The target was a bacterial HEPN domain-containing protein: MKLSEEERNLVVVHRLQKAKDTLREAKGNIDLGYWHTAANRLYYACYYATSALLIKYEHSPQTHSGVIGLFGEHFVSKGIVSKEAGKLYRKLFELRQTGDYNDWINIEAADIQPLVIPAEEYICLLEKLILTKPIPTSPIP

The starting design was a 63-residue minibinder: GLKERIAALKAEHNALAKELGMPQEEADQIIKEIQEEYSGEDALQMIIDALEQVIVVLKYKLQ

Folding the sequences together gives this model.
Amino acid sequence: MKLSEEERNLVVVHRLQKAKDTLREAKGNIDLGYWHTAANRLYYACYYATSALLIKYEHSPQTHSGVIGLFGEHFVSKGIVSKEAGKLYRKLFELRQTGDYNDWINIEAADIQPLVIPAEEYICLLEKLILTKPIPTSPIP
Amino acid sequence: GLKERIAALKAEHNALAKELGMPQEEADQIIKEIQEEYSGEDALQMIIDALEQVIVVLKYKLQ
């Protein structure tokens, strides 16, 4: 469906709020020791923030792998976000895939706890990119 | 399950579309396009996310 700019902004704000709500869910599952669910929720928190950024820039990925590709192409490779942010997002995706679809690999506290603060910072960074006025098209070295 | 959630979201979409006076054919086409857009093992969740987006827009238009 084609969205007006106003409608796109509503969707973007809704997705950002979903990212924040999902982060709270991830933290709740961490507090309860539900590590596989925490991996899922932590990935989805970052996924919703990343998809909000892509929607703002009028991208329509058809798969979660498509989100990785578009984020890498338009933000990471262009230097708008760090390579470390790109690596974090791919790490979260891989961990979620393990937790959801690989019953013989166990996810533990040590796999998740170090990712919580980086994921929170990732969401904050993307929110700033989404909510601030566009940076001028001239590159800033 | 995810299929039950999709059915619920379709029903909500259709009710909102009707309140807006949207022709049934247009409402159906929106759902059809969403269901055909996504692929892979995450398709059902992506359909859910897209339906939720459309519902946000329809609710805004009703205000």

Every structure and outcome here was predicted by computer, and none was checked by experiment.

The first mutant changed the binder's glutamate 41 to tryptophan, and its predicted affinity declined sharply. Glu41, in a loop, had hydrogen-bonded to the target's Gln97 and rested against Tyr101. With tryptophan, the binder could not be placed reliably, perhaps because the bulky ring did not fit there. The starting design remained the current lead.

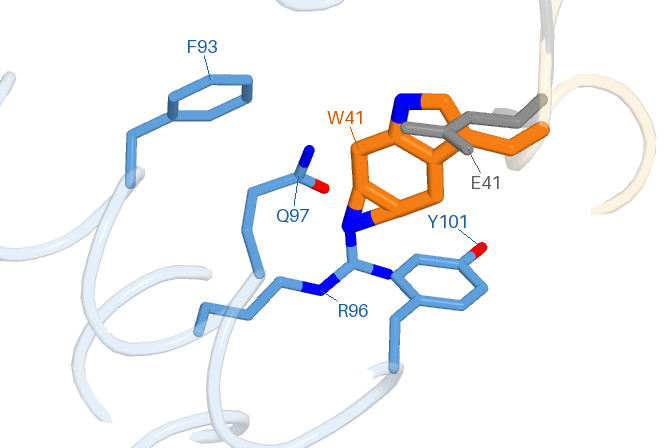
Glutamate 41 to tryptophan, with the old side chain in gray, the new one in orange, and the target's Phe93, Arg96, Gln97 and Tyr101 in blue. The close-ups each come from a single predicted structure, whose polar contacts are dashed; only those that persist from model to model count as bonds in the text.

Methionine 46 to asparagine, in helix 3, was predicted to be strongly affinity-reducing. Methionine had lain across the target's Gln62, Thr63 and His64, whereas asparagine only hydrogen-bonded to His64. The binder's Tyr38 also lost its packing on Gln62, and its Asp42 gained a hydrogen bond to target Tyr44 but approached the like-charged Asp100. A short polar group apparently could not replace methionine's broad packing.

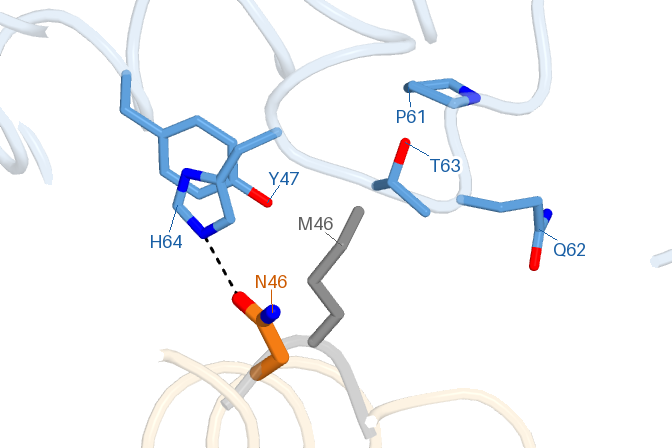
Methionine 46 to asparagine, beside the target's Gln62, Thr63 and His64.

Once tyrosine 38 was changed to threonine and tyrosine 60 to histidine, the modelled interaction was severely undermined. The loop residue Tyr38 had leaned on the target's Gln62, while Tyr60, in helix 3, had covered target Glu6 and Leu10 and hydrogen-bonded to Glu6. No dependable complex emerged. Smaller side chains may have given up needed packing at either site.

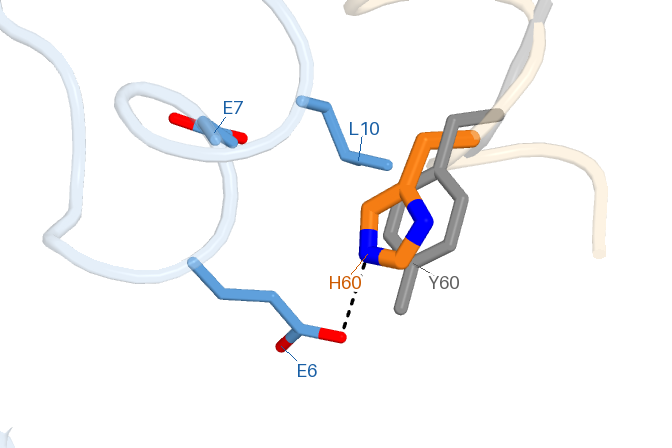
Tyrosine 60 to histidine, near the target's Glu6, Glu7 and Leu10.

With serine 39 to threonine and aspartate 49 to asparagine, computed affinity decreased greatly. The binder's Ser39 had formed a backbone-to-backbone hydrogen bond with the target's Gln62. Asp49, in helix 3, had made a salt bridge with target Lys18, and both packed against and hydrogen-bonded to Tyr48. The mutant's placement was uncertain; the missing charge was a plausible cause, though this pair did not isolate it.

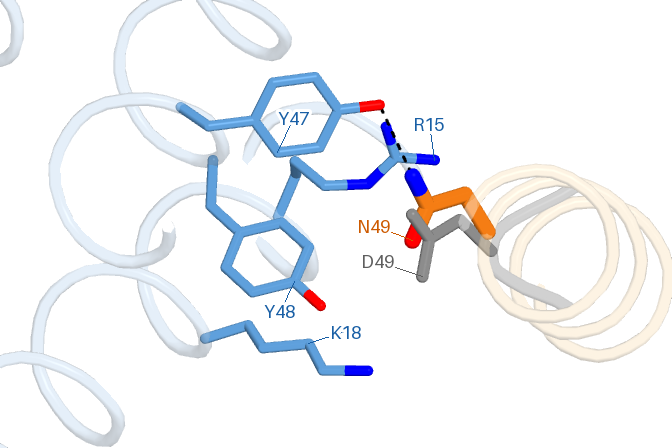
Aspartate 49 to asparagine, with the target's Arg15, Lys18, Tyr47 and Tyr48.

The mutant combining aspartate 42 to glutamate with aspartate 49 to arginine was predicted to bind far more loosely than the current lead. The binder's loop residue Asp42 had sat against the target's His64 and paired with Arg96. No trustworthy arrangement was found. Arginine at 49 probably faced repulsion from target Lys18 and Arg15, although the longer acid at 42 may also have hurt.

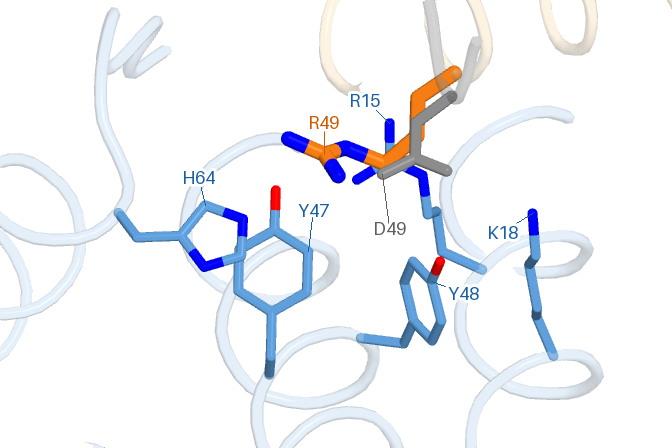
Aspartate 49 to arginine, overlaid on the earlier design's pose, near the target's Arg15, Lys18 and Tyr48.

Edited from glutamate 37 to tyrosine, the binder was expected to bind more strongly. Glu37, in helix 2, had only grazed the target's loop residues Ser60 and Gln62. Tyrosine packed against both and hydrogen-bonded to the Ser60 backbone, suggesting that a ring with a polar tip made better use of this surface. This mutant became the current lead.

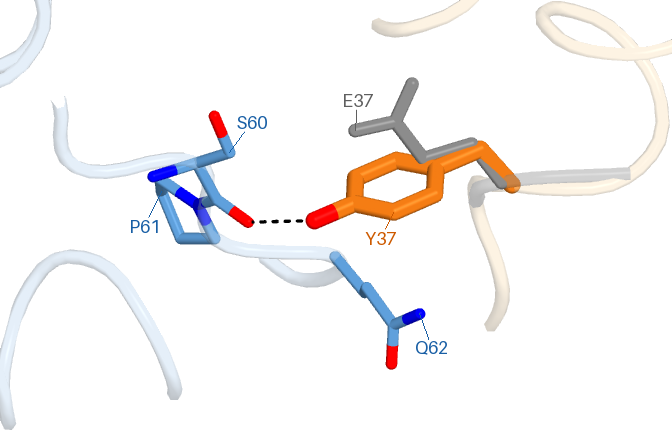
Glutamate 37 to tyrosine, beside the target's Ser60, Pro61 and Gln62.

For aspartate 42 to tyrosine together with valine 56 to lysine, predicted affinity fell steeply. The first edit removed the charge that had paired with the target's Arg96; the second put a long, positive side chain where a compact valine in helix 3 had met target His14. Either could have been responsible, and the modelled complex was too uncertain to tell.

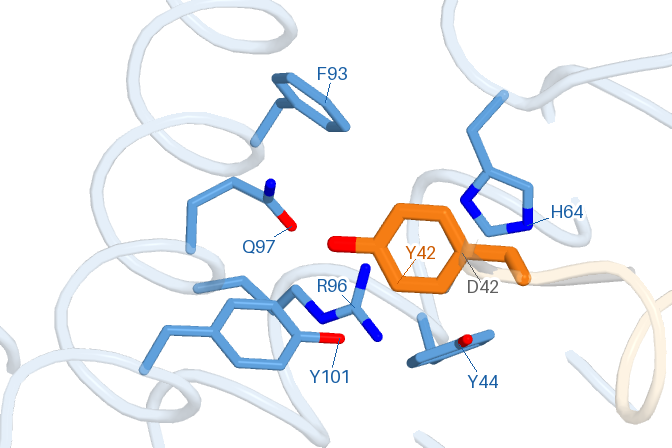
Aspartate 42 to tyrosine, superimposed on the earlier design's pose, with the target's His64, Arg96 and Gln97.

Glutamine 53 to threonine and lysine 61 to arginine, both in helix 3, were together computed to be affinity-enhancing. Thr53 kept glutamine's packing on the target's Val11 and its hydrogen bond to Arg15. Arg61 preserved the salt bridge with target Glu7 and added a hydrogen bond to the Lys2 backbone. The backbone of binder Asp49 also bonded to target Arg15, and binder Tyr60 settled against Glu7. Neither edit could be credited alone, and both entered the current lead.

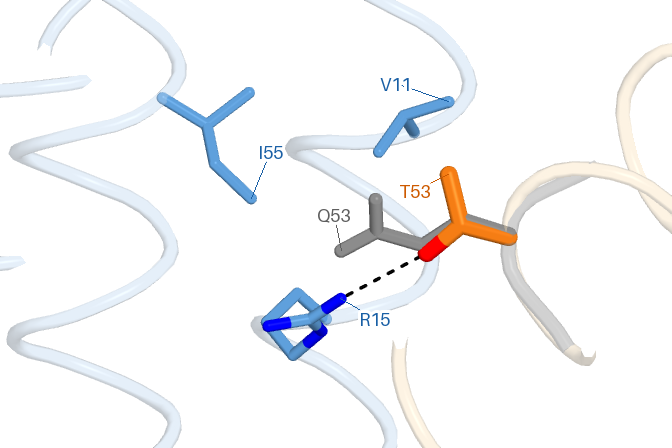
Glutamine 53 to threonine, near the target's Val11, Arg15 and Ile55.

After tyrosine 37 was changed to serine and valine 56 to glutamine, the predicted interaction was weakened. Gln56 still met the target's His14, but Ser37 lost hold of target Ser60 and merely brushed Gln62. Binder Leu58 replaced Val57 against target Met1, and the bond from binder Asp49 to Arg15 disappeared. Losing the ring seemed the likelier cause, though that was not tested separately.

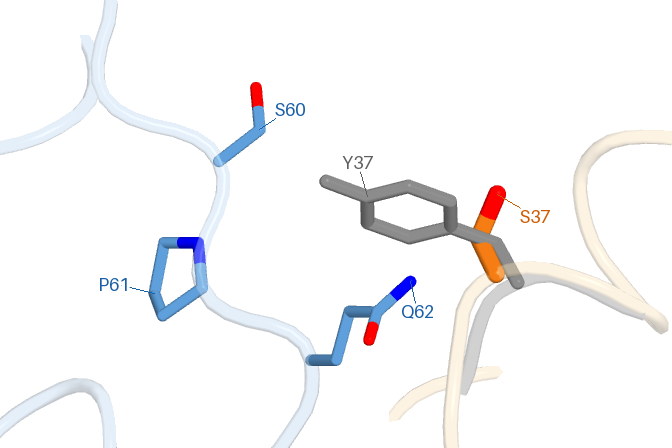
Tyrosine 37 to serine, with the target's Ser60, Pro61 and Gln62.

The valine 57 to tyrosine mutant's modelled affinity decreased sharply. At this helix 3 position, tyrosine touched the same target residues as valine: Met1, Leu3 and Glu7. However, the binder's Val54 came off Met1, and its Arg61 lost the bond to the target's Lys2 backbone. The larger ring may have crowded its neighbours away from the target's N-terminus.

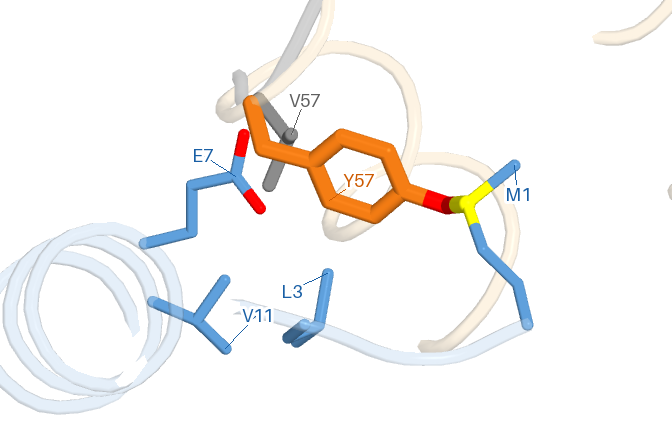
Valine 57 to tyrosine, among the target's Met1, Leu3, Glu7 and Val11.

Glutamate 52 to aspartate plus threonine 53 to tyrosine gave a binder predicted to be looser than the current lead. Asp52 retained the salt bridge with the target's Lys18. Tyr53 spread over target Leu3, Val11 and Ile55 but gave up the hydrogen bond to Arg15. Extra packing may not have repaid that polar loss, although the shorter acid could also have contributed.

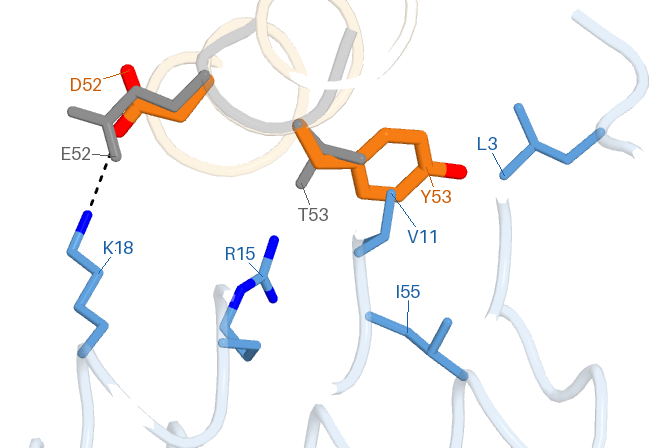
Threonine 53 to tyrosine and glutamate 52 to aspartate, with the target's Leu3, Val11, Arg15, Lys18 and Ile55.

With aspartate 49 edited to asparagine and tyrosine 60 to asparagine, the binder was expected to bind far less strongly. It had no convincing position on the target. The edits removed both the charge facing target Lys18 and the ring covering Glu6, Glu7 and Leu10. Asparagine at 49 had again accompanied a large loss, but again alongside another edit.

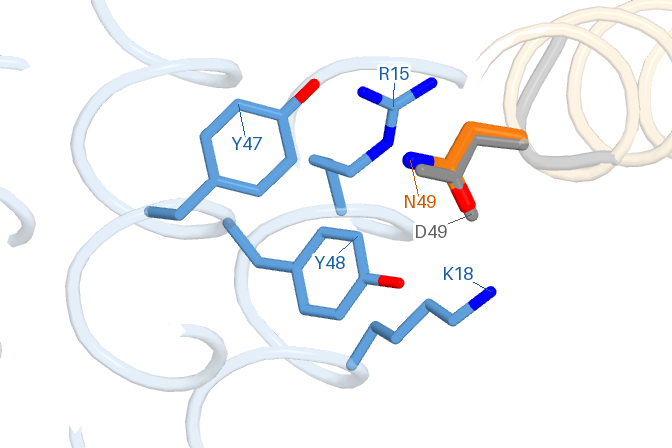
Aspartate 49 to asparagine, placed on the earlier design's pose, beside the target's Arg15, Lys18 and Tyr48.

For threonine 53 to glutamate, predicted affinity held about steady. Glutamate still lay against the target's Val11 and turned the hydrogen bond with Arg15 into a salt bridge, while the backbone of binder Asp49 lost its bond to that arginine. Gain and loss may have cancelled, and the current lead kept threonine.

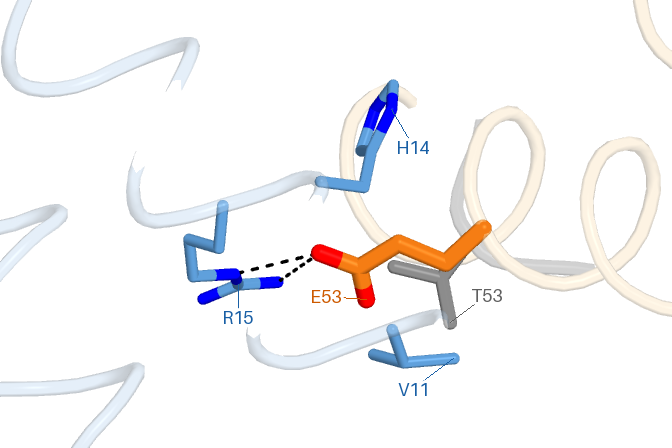
Threonine 53 to glutamate, near the target's Val11, His14 and Arg15.

Serine 39 to threonine with threonine 53 to aspartate was predicted to be affinity-enhancing. Thr39 kept the backbone pairing with the target's Gln62. Asp53 touched target Val11 and formed a salt bridge with Arg15, which again lost its bond to binder Asp49. Glutamate had made the same exchange without benefit, so the contacts did not explain the gain; the shorter acid or a steadier loop might have helped. Both edits were carried into the current lead.

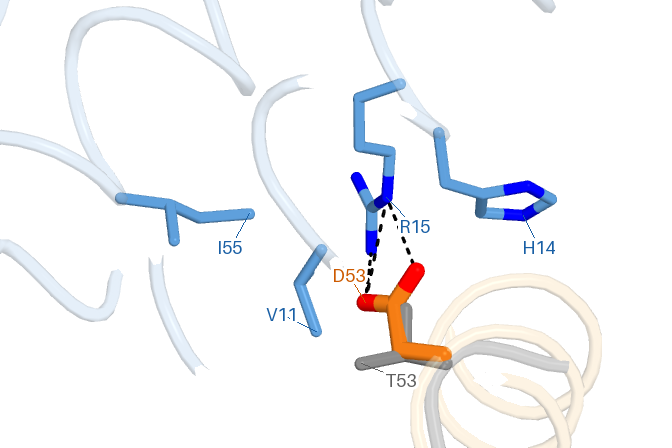
Threonine 53 to aspartate, with the target's Val11, His14, Arg15 and Ile55.

Once tyrosine 37 was changed to lysine, the modelled interaction was roughly preserved. Lysine still packed against the target's Ser60 and Gln62 and hydrogen-bonded to Ser60, though a backbone hydrogen bond to Gln62 was lost. Its long stem and hydrogen-donating tip apparently did much of tyrosine's job. The current lead stayed unchanged.

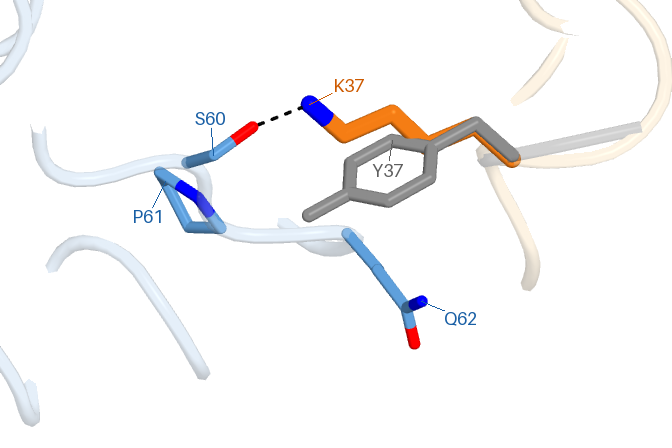
Tyrosine 37 to lysine, beside the target's Ser60, Pro61 and Gln62.

When isoleucine 31 to valine accompanied tyrosine 37 to lysine, computed affinity was about maintained. Position 31, in helix 2, had no lasting contact with the target as either residue, and Lys37 behaved as before. Trimming a side chain outside the interface seemed to matter little, and neither edit was kept.

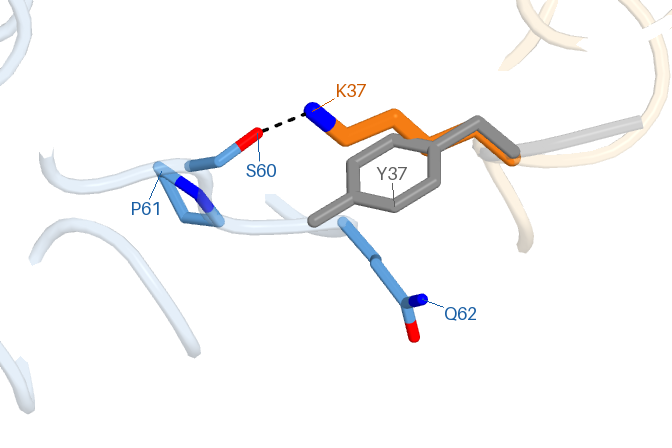
Tyrosine 37 to lysine in the double mutant, with the target's Ser60, Pro61 and Gln62.

Aspartate 49 to tyrosine left the binder far looser than the current lead in the prediction. The ring nestled among the target's Tyr44, Tyr47 and Tyr48, and binder Met46 also reached Tyr47. But position 49 lost its salt bridge with target Lys18 and its hydrogen bond to Tyr48. The binder's Glu52 also parted from Lys18, and its Thr39 from the Gln62 backbone. Aromatic packing seemed a poor substitute for this polar network.

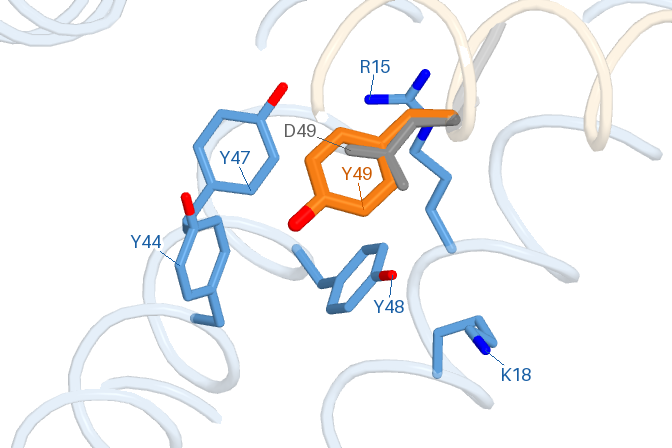
Aspartate 49 to tyrosine, among the target's Lys18, Tyr44, Tyr47 and Tyr48.

The best design overall carried glutamate 37 to tyrosine, serine 39 to threonine, glutamine 53 to aspartate and lysine 61 to arginine. Its interface was modelled with confidence, and it was predicted to bind far better than the start.

Its sequence was: GLKERIAALKAEHNALAKELGMPQEEADQIIKEIQEYYTGEDALQMIIDALEDVIVVLKYRLQ

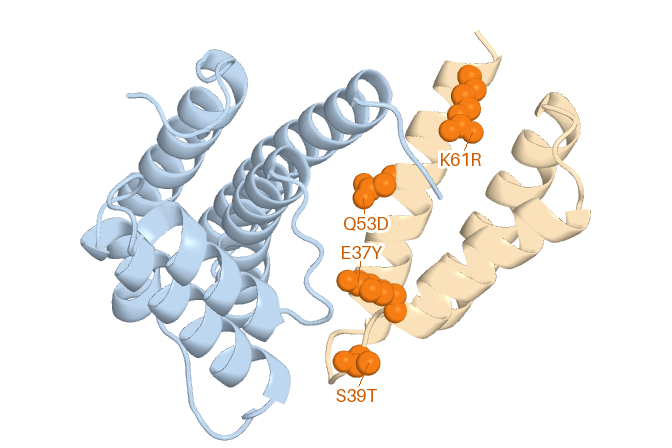
The whole final complex, with the target in pale blue, the binder in pale orange, and side chains that differ from the start as orange spheres.

What did this target want from a binder? The predictions favored acidic side chains facing its positive ones: binder Asp49 and Glu52 at Lys18, Asp53 at Arg15, and Asp42 at Arg96. Every mutant that replaced Asp49 fared far worse. So did those replacing Asp42, though it was never edited alone.

Around those charges, the predictions favored packing of the proper size. Against the target's stretch from Ser60 to His64, that meant methionine at binder position 46, a long hydrogen-bond donor such as tyrosine or lysine at 37, and probably the ring at 38 and the backbone pairing at 39. Near the target's N-terminus, the best design used compact valines at 54, 56 and 57, tyrosine at 60, and arginine at 61 opposite target Glu7.

The predictions argued against large rings at binder positions 41, 49 and 57, a short polar residue at 46, and extra packing gained at the cost of established salt bridges and hydrogen bonds.